# Mutational analysis of a minibinder against an Arabidopsis Gnk2-homologous domain-containing protein

The target is a Gnk2-homologous domain-containing protein from Arabidopsis.

Target sequence: MYKHLLRKRCPRDKGAIIWYDQCLVDFSSLDTFGQINYDDNFCMPSTKNLIGDSISFEERLRLLDNLTEMAVTKIDRNIKGIKKAVLYAAGERRLGKNNLYGMVQCSGDLSVQGCNECMTYYTVHFQNCWKSKQGVRVLSRSCNFRYELYPFINPKGPYYTKF

Starting binder sequence: MSKEKKEKFKKKLQKLKDRMDKIMKKLKEEPSESSSDFLDDKLELLEKLFKRSMSALEFALKDGKKNYDKYFDKVEKMLLRVLEDALK

Computed backbone of the complex, before any changes:
């Protein structure tokens, strides 16, 4: 029980404890704090292709860009004496007969600029992976994003926007 | 990354910037009775994506990304896809 709990919860406040699965982000954060890690990343596209003009490439990019902007402008007031961006946003946009749902998350050690750079880098880097797909998950150590044509985040939760 | 590769990268970046500026200027100068506000919105996104993509590429240089030319080509391809959507 104690081992499993420690492996699921990285002790960020205490510095690096090397957990190859969950604390790998903290280890990178200690050596390259505030910098984007480009080494470990994955693109997991839906098997379903977009058909016709249902949701354009530009519309999907716009949602991700809008979510990134919200992630870096919303402030977490729970940090004592320091205003820090939440670095998370989720939301949806109605586009004709479809709804597009998205989520953006950046590592907590990134600046506003770092989060913007990480999101932009991976949307460009993996564009051939997701360009024709109904949904995608892009995962990296520094930022993650997802879009789908179905809801996957509770819209009543925090930092959720309907555009 | 060698000095020579950095210089090639800077030249490609300036070239892309000049191309985008010319396209943006031409699109803003052409009258469009039915699509003016729609086109302006697409051009704003395109300009934002261009700026962020160049900044992201500069950040990637710090972490030893070796295929800068491939990433730059991907940026150009993405911007062209957005432009094609804007012209529909």
């Amino acid at each position: 029980m104690y081992k499993h709990l420690l492996r699921k919860r990285c002790p960020r406040d205490k510095g690096a404890i090397i957990w190859y699965d969950q604390c790998l982000v903290d280890f990178s954060s200690l050596d390259t704090f505030g910098q984007i890690n480009y080494d470990d990343n994955f693109c997991m596209p839906s098997t379903k292709n977009l058909i016709g003009d249902s949701i354009s490439f530009e519309e999907r990019l716009r949602l991700l860009d809008n979510l990134t902007e919200m992630a870096v402008t919303k402030i977490d007031r729970n940090i004592k004496g320091i205003k820090k961006a939440v670095l998370y946003a989720a939301g949806e946009r109605r586009l004709g007969k479809n709804n597009l749902y998205g989520m953006v998350q950046c590592s907590g050690d990134l600046s506003v600029q770092g989060c913007n750079e990480c999101m932009t880098y991976y949307t460009v880097h993996f564009q051939n992976c997701w360009k024709s797909k109904q949904g995608v998950r892009v995962l990296s150590r520094s930022c993650n994003f997802r879009y789908e044509l179905y809801p996957f985040i509770n819209p009543k939760g925090p930092y959720y926007t309907k555009f | 990354m060698s000095k020579e590769k950095k210089e090639k990268f800077k030249k490609k970046l300036q070239k892309l910037k000049d191309r985008m500026d010319k396209i943006m200027k031409k699109l803003k100068e052409e009258p469009s009775e039915s699509s003016s506000d729609f086109l302006d919105d697409k051009l704003e996104l395109l300009e934002k994506l261009f700026k962020r993509s160049m900044s992201a590429l500069e950040f990637a240089l710090k972490d030893g990304k070796k295929n800068y030319d491939k990433y730059f080509d991907k940026v150009e391809k993405m911007l062209l896809r957005v432009l094609e959507d804007a012209l529909k």

All structures and effects on binding described here are predicted by computation, and none has been measured.

## Design 1: K42E, L49A and R81E

Combining K42E and L49A in binder helix 2 with R81E in helix 3 is predicted to impair binding. In the starting binder, K42 forms a salt bridge with target E58, L49 grazes target L61, and R81 contacts target F57, Q127 and K131. The variant cannot be placed reliably on the target. Repulsion between E42 and target E58 may contribute, but the mutations are not tested separately. The starting binder remains the parent sequence.

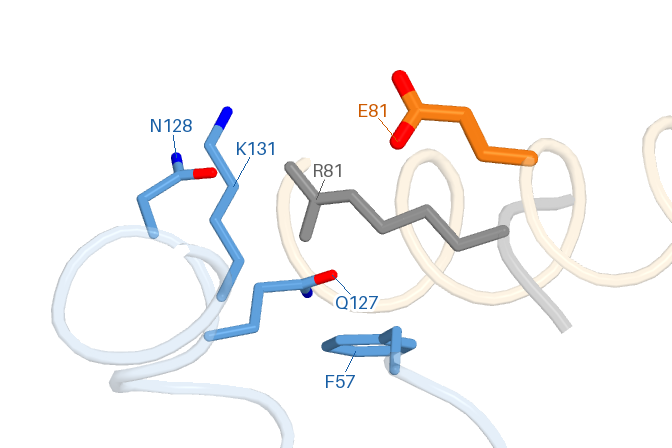
R81E overlaid on the parent pose near target F57, Q127 and K131, with the old side chain in gray, the new one in orange and target residues in blue. In every panel, a dashed line is a polar contact in that particular model; a bond that most other predictions lack is treated as absent in the text.

## Design 2: R52I

The predicted effect of R52I, in helix 2, is negative. Binder R52 pairs with target D65 and rests against target T120, whereas the isoleucine variant has no dependable binding pose. A short, branched hydrocarbon cannot complement the aspartate's charge, which probably accounts for the loss. R52 stays.

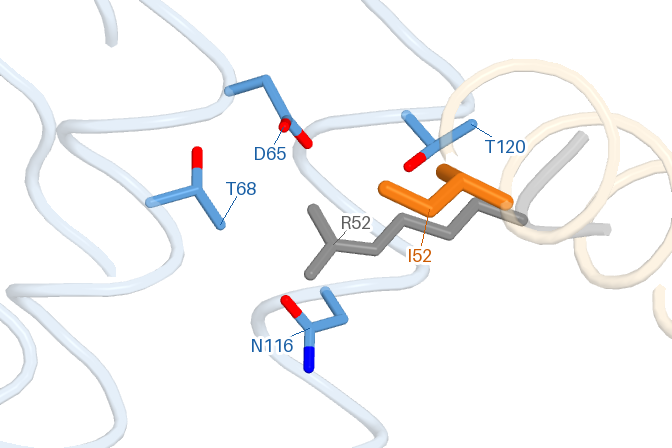
R52I overlaid on the parent pose, with target D65, T68, N116 and T120.

## Design 3: K74P

K74P, in helix 3, is predicted to be harmful. Binder K74 hydrogen-bonds to the backbone of target H125, and its own backbone bonds to target Q127. With proline, the modelled complex is uncertain. Proline removes the lysine amine and lacks the amide hydrogen that a helix needs, so it may also distort this segment. The mutation is discarded.

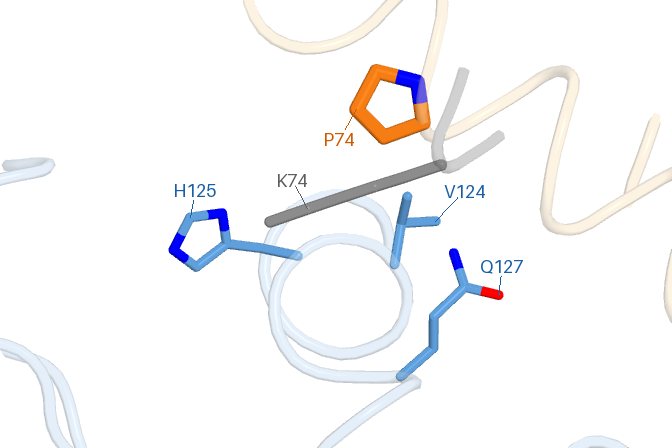
K74P beside target V124, H125 and Q127.

## Design 4: L49R, Y71F and M78Q

Predicted affinity increases when L49R in helix 2 is combined with Y71F and M78Q in helix 3. Where binder L49 only brushes target L61, R49 forms a salt bridge with target D65 and a hydrogen bond to target T123. F71 preserves the tyrosine's packing against target Y121 and V124. Q78 stays against target F57, L61 and Q127, loses contact with target V124, and bonds to Q127 through its side chain instead of its backbone.

Elsewhere, binder K48 trades its salt bridge with target D65 for a hydrogen bond to target N66, while binder K42 and S55 lose polar links to target E58 and E117, respectively. The new arginine contacts are a plausible source of the net gain, although no mutation is isolated here. All three enter the parent sequence.

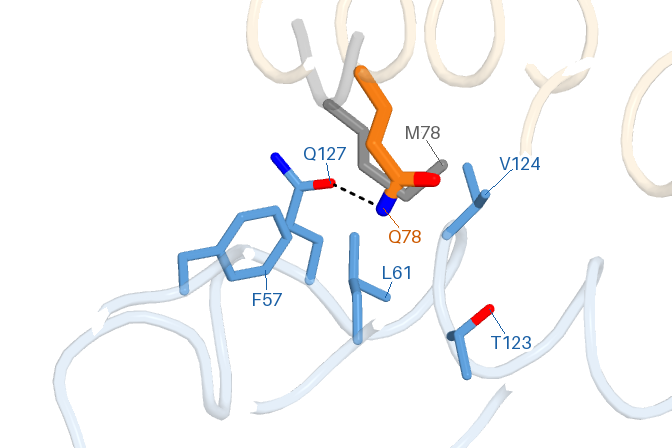
M78Q among target F57, L61, T123, V124 and Q127.

## Design 5: R49Q

R49Q is predicted to impair binding severely. The parent's arginine links helix 2 to target D65 and T123, and no convincing pose emerges with glutamine. Glutamine can donate hydrogen bonds but is shorter and neutral, which suggests that charge and reach matter at this position. The parent sequence keeps R49.

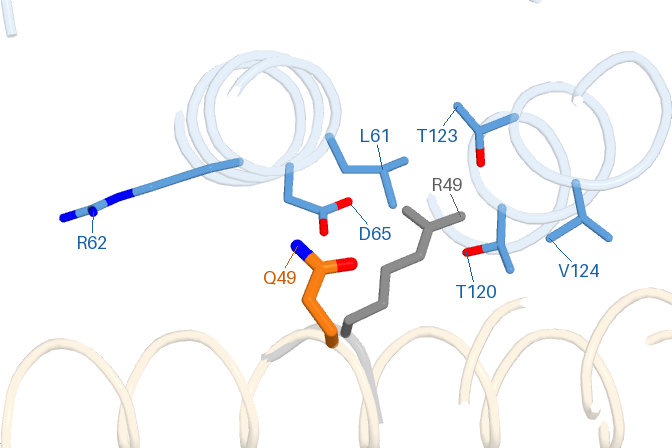
R49Q overlaid on the parent pose, with target residues including L61, D65 and T123.

## Design 6: K74E, Q78R and R81Y

Together, the helix 3 mutations K74E, Q78R and R81Y have a strongly negative predicted effect. In the parent, K74 lies against target V124, Q78 fits among target F57, L61 and Q127, and R81 sits near the like charge of target K131. The variant's placement is unresolved. Crowding a charged arginine into the partly nonpolar site at binder position 78 could be costly, but either of the other mutations may be responsible. None is retained.

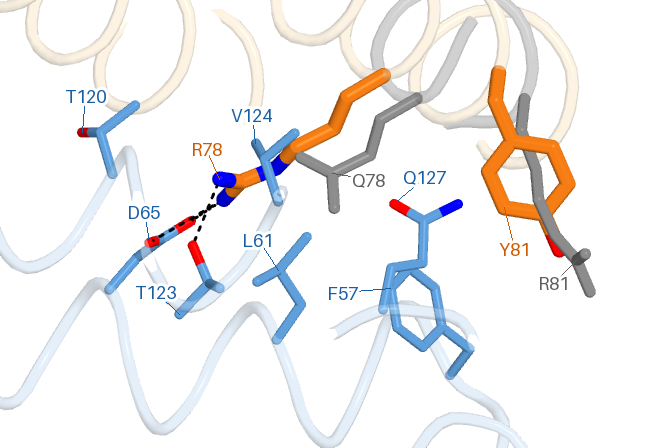
Q78R and R81Y, with target residues including F57, L61, V124 and Q127.

## Design 7: R49A, K65Y and R81K

With R49A, K65Y and R81K, predicted affinity decreases sharply. Alanine cannot reproduce the bonds from R49 to target D65 and T123. K65Y replaces a binder loop residue that touches target Y121, and R81K leaves a positive charge where R81 approaches target K131. No reliable complex is obtained. Losing R49 is a likely contributor, given the result for R49Q, and the parent sequence is unchanged.

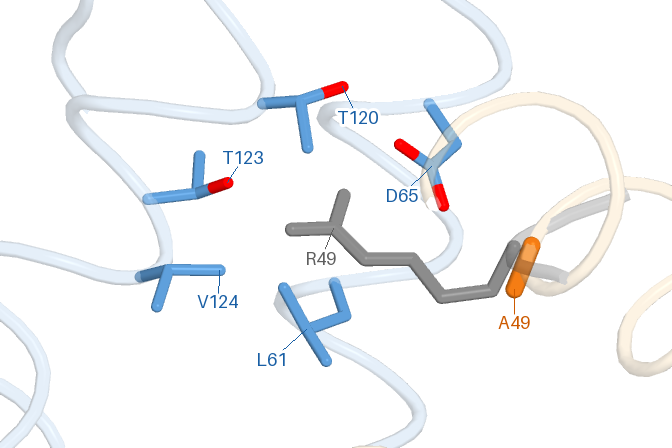
R49A overlaid on the parent pose near target L61, D65 and T123.

## Design 8: R52K

R52K is predicted to improve binding greatly. Binder R52 forms a salt bridge with target D65, touches target T68 and hydrogen-bonds to target N116, whereas K52 keeps only the packing against D65. However, binder S55 and the backbone of binder A56 gain hydrogen bonds to target E117, and binder K74 gains one to the backbone of target H125.

The contacts at position 52 alone do not explain the gain. One interpretation is that the slimmer lysine lets neighboring residues settle onto the target while preserving a positive charge near the aspartate. K52 joins the parent sequence.

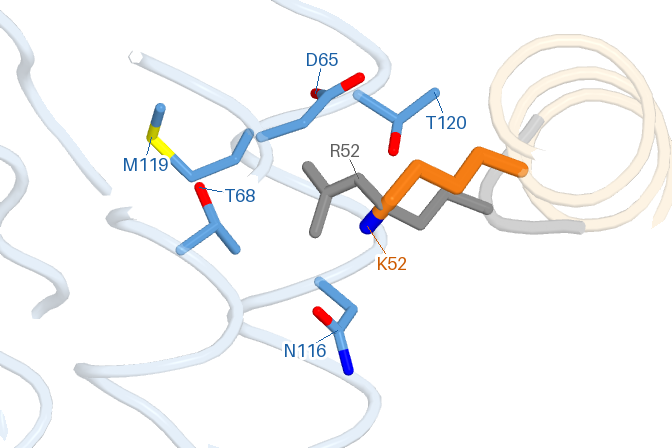
R52K with target D65, T68, N116, M119 and T120.

## Design 9: K65L

The binder loop mutation K65L is predicted to be very harmful. Leucine still lies against target Y38 and Y121 but cannot make the lysine's hydrogen bond to Y121. Binder D41 and K74 also lose hydrogen bonds to target R62 and H125, respectively, although binder V82 gains contact with target F57. Nonpolar packing alone appears insufficient beside these tyrosines, and K65 is kept.

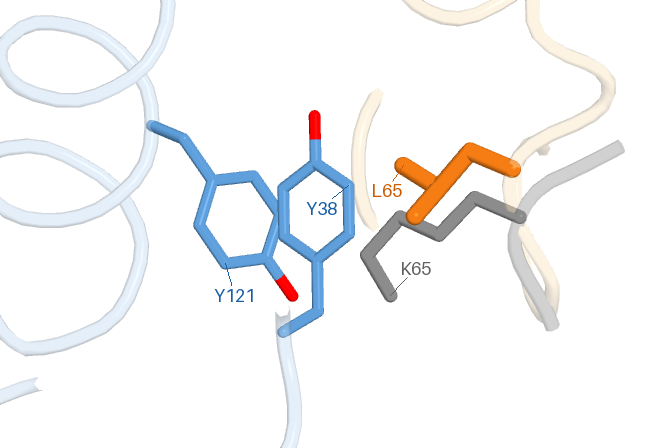
K65L next to target Y38 and Y121.

## Design 10: A60P

A large decrease in predicted affinity follows A60P in helix 2. Binder A60 has only marginal contact with target Y38, yet the proline variant adopts no well-defined pose. The likely cause is disruption of the helix that carries nearby interface residues such as binder A56 and F59. The mutation is not carried forward.

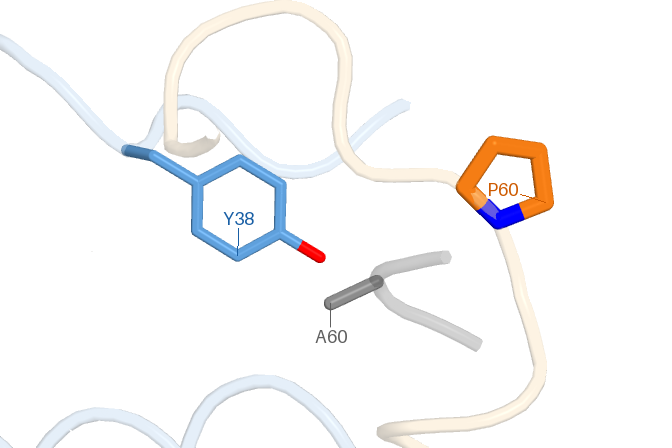
A60P overlaid on the parent pose beside target Y38.

## Design 11: F71M

F71M, in helix 3, has a negative predicted effect. Methionine retains the phenylalanine's contacts with target Y121 and V124 and also reaches target H125. Binder D41, K42 and K52 gain salt bridges, while binder K65 loses its packing against target Y121 and D41 loses its backbone bond to target R62. These mixed changes offer no clear explanation, though a rigid aromatic ring may fit this patch better than a flexible chain. F71 remains.

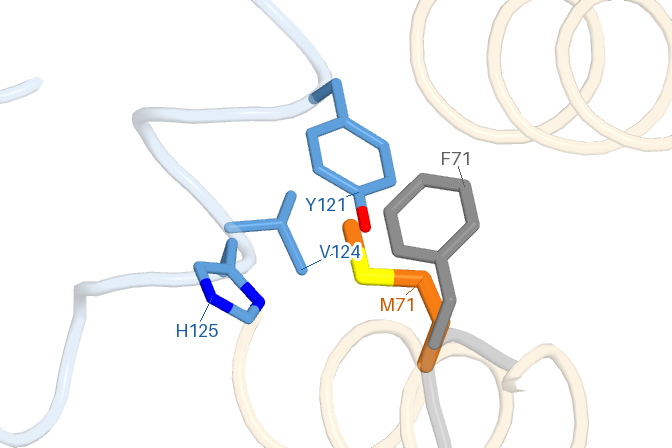
F71M against target Y121, V124 and H125.

## Design 12: F59W

Introducing F59W into helix 2 is predicted to impair binding. Binder F59 contacts target I36, Q113 and E117, and tryptophan keeps only Q113 and E117. Binder R81 also loses contact with target K131, while binder K42 regains its salt bridge with target E58. The larger ring may be unable to sit against the nonpolar isoleucine. The parent sequence retains F59.

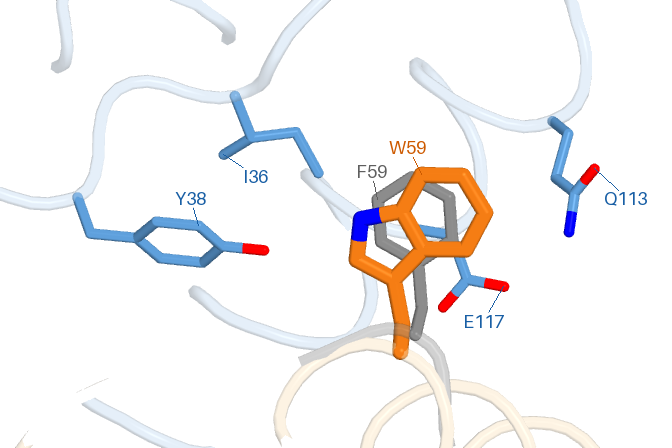
F59W with target I36, Y38, Q113 and E117.

## Design 13: S55K, D63W and K65Y

The combination of S55K, D63W and K65Y is predicted to be highly harmful. In the parent, S55 hydrogen-bonds to target E117, D63 skims target Y38, and K65 contacts target Y38 and bonds to target Y121. The variant yields no trustworthy pose. Replacing K65 may contribute, as K65L suggests, but so may the added bulk at the other positions. The design is set aside.

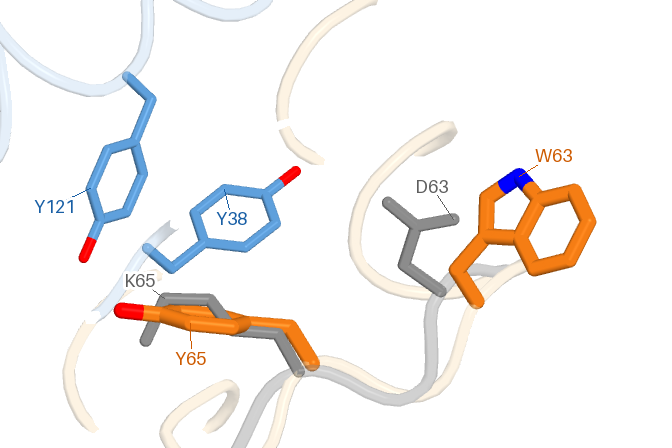
K65Y and D63W overlaid on the parent pose near target Y38 and Y121.

## Design 14: K77E

The predicted effect of K77E, in helix 3, is positive. Binder K77 has no persistent contact with the target, whereas E77 accepts a hydrogen bond from target N128. Binder R81 also gains a bond to N128 and stops packing against target K131. The glutamate, a helical turn from R81, may help orient that arginine. E77 is adopted into the parent sequence.

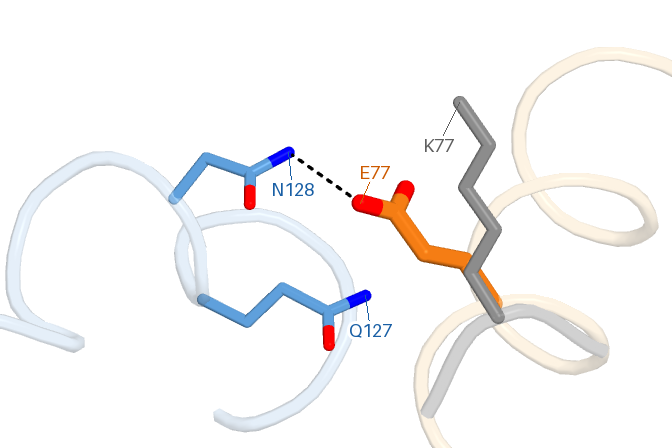
K77E beside target Q127 and N128.

## Design 15: K52L

Predicted affinity decreases steeply with K52L. Binder K52 lies against target D65, while leucine contacts target T120 instead. Binder F59 loses contact with target Q113, K74 loses a hydrogen bond to target H125, and E77 exchanges its bond to target N128 for a salt bridge with target K131. As with R52I, a hydrocarbon seems a poor substitute for a positive charge beside the aspartate. K52 is retained.

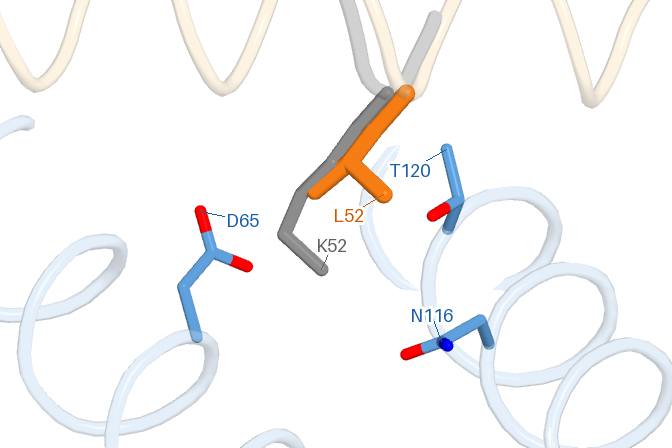
K52L with target D65, N116 and T120.

## The resulting binder

The best design overall comes from design 14 and carries L49R, R52K, Y71F, K77E and M78Q. Its predicted binding is much better than that of the starting binder, and its interface is modelled with confidence.

Final binder sequence: MSKEKKEKFKKKLQKLKDRMDKIMKKLKEEPSESSSDFLDDKLELLEKRFKKSMSALEFALKDGKKNYDKFFDKVEEQLLRVLEDALK

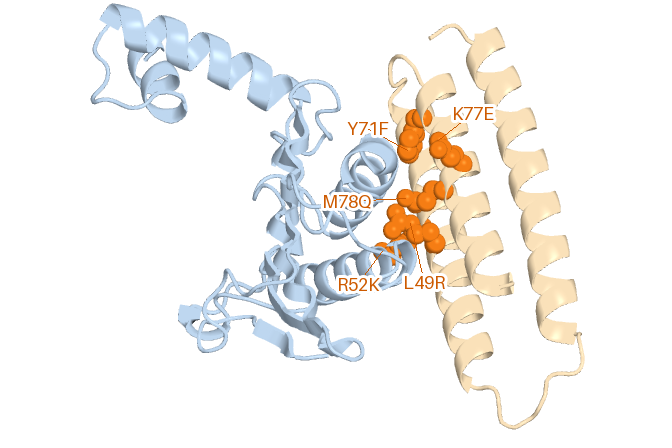
The final complex, with the target in pale blue, the binder in pale orange and the side chains that differ from the start as orange spheres.

## What the predictions favor against this target

On binder helix 2, the predictions favor positive side chains facing target D65: arginine at position 49, which also reaches target T123, and lysine in preference to arginine at position 52. Binder S55 and A56 supply hydrogen bonds to target E117, and phenylalanine suits position 59, beside target I36, better than tryptophan. Binder D41, L45 and K48 also contact the target, but no alternatives are tested.

In the binder loop, lysine is favored at position 65, next to target Y38 and Y121. Helix 3 does best with an aromatic ring at position 71, against target Y121 and V124, and glutamate at position 77, facing target N128. Glutamine at binder position 78 combines packing against target F57 and L61 with hydrogen bonding to target Q127, although its individual benefit is unresolved.

The predictions disfavor neutral replacements for binder R49, K52 and K65, even where packing survives, and proline within either interface helix, even at a position that scarcely meets the target.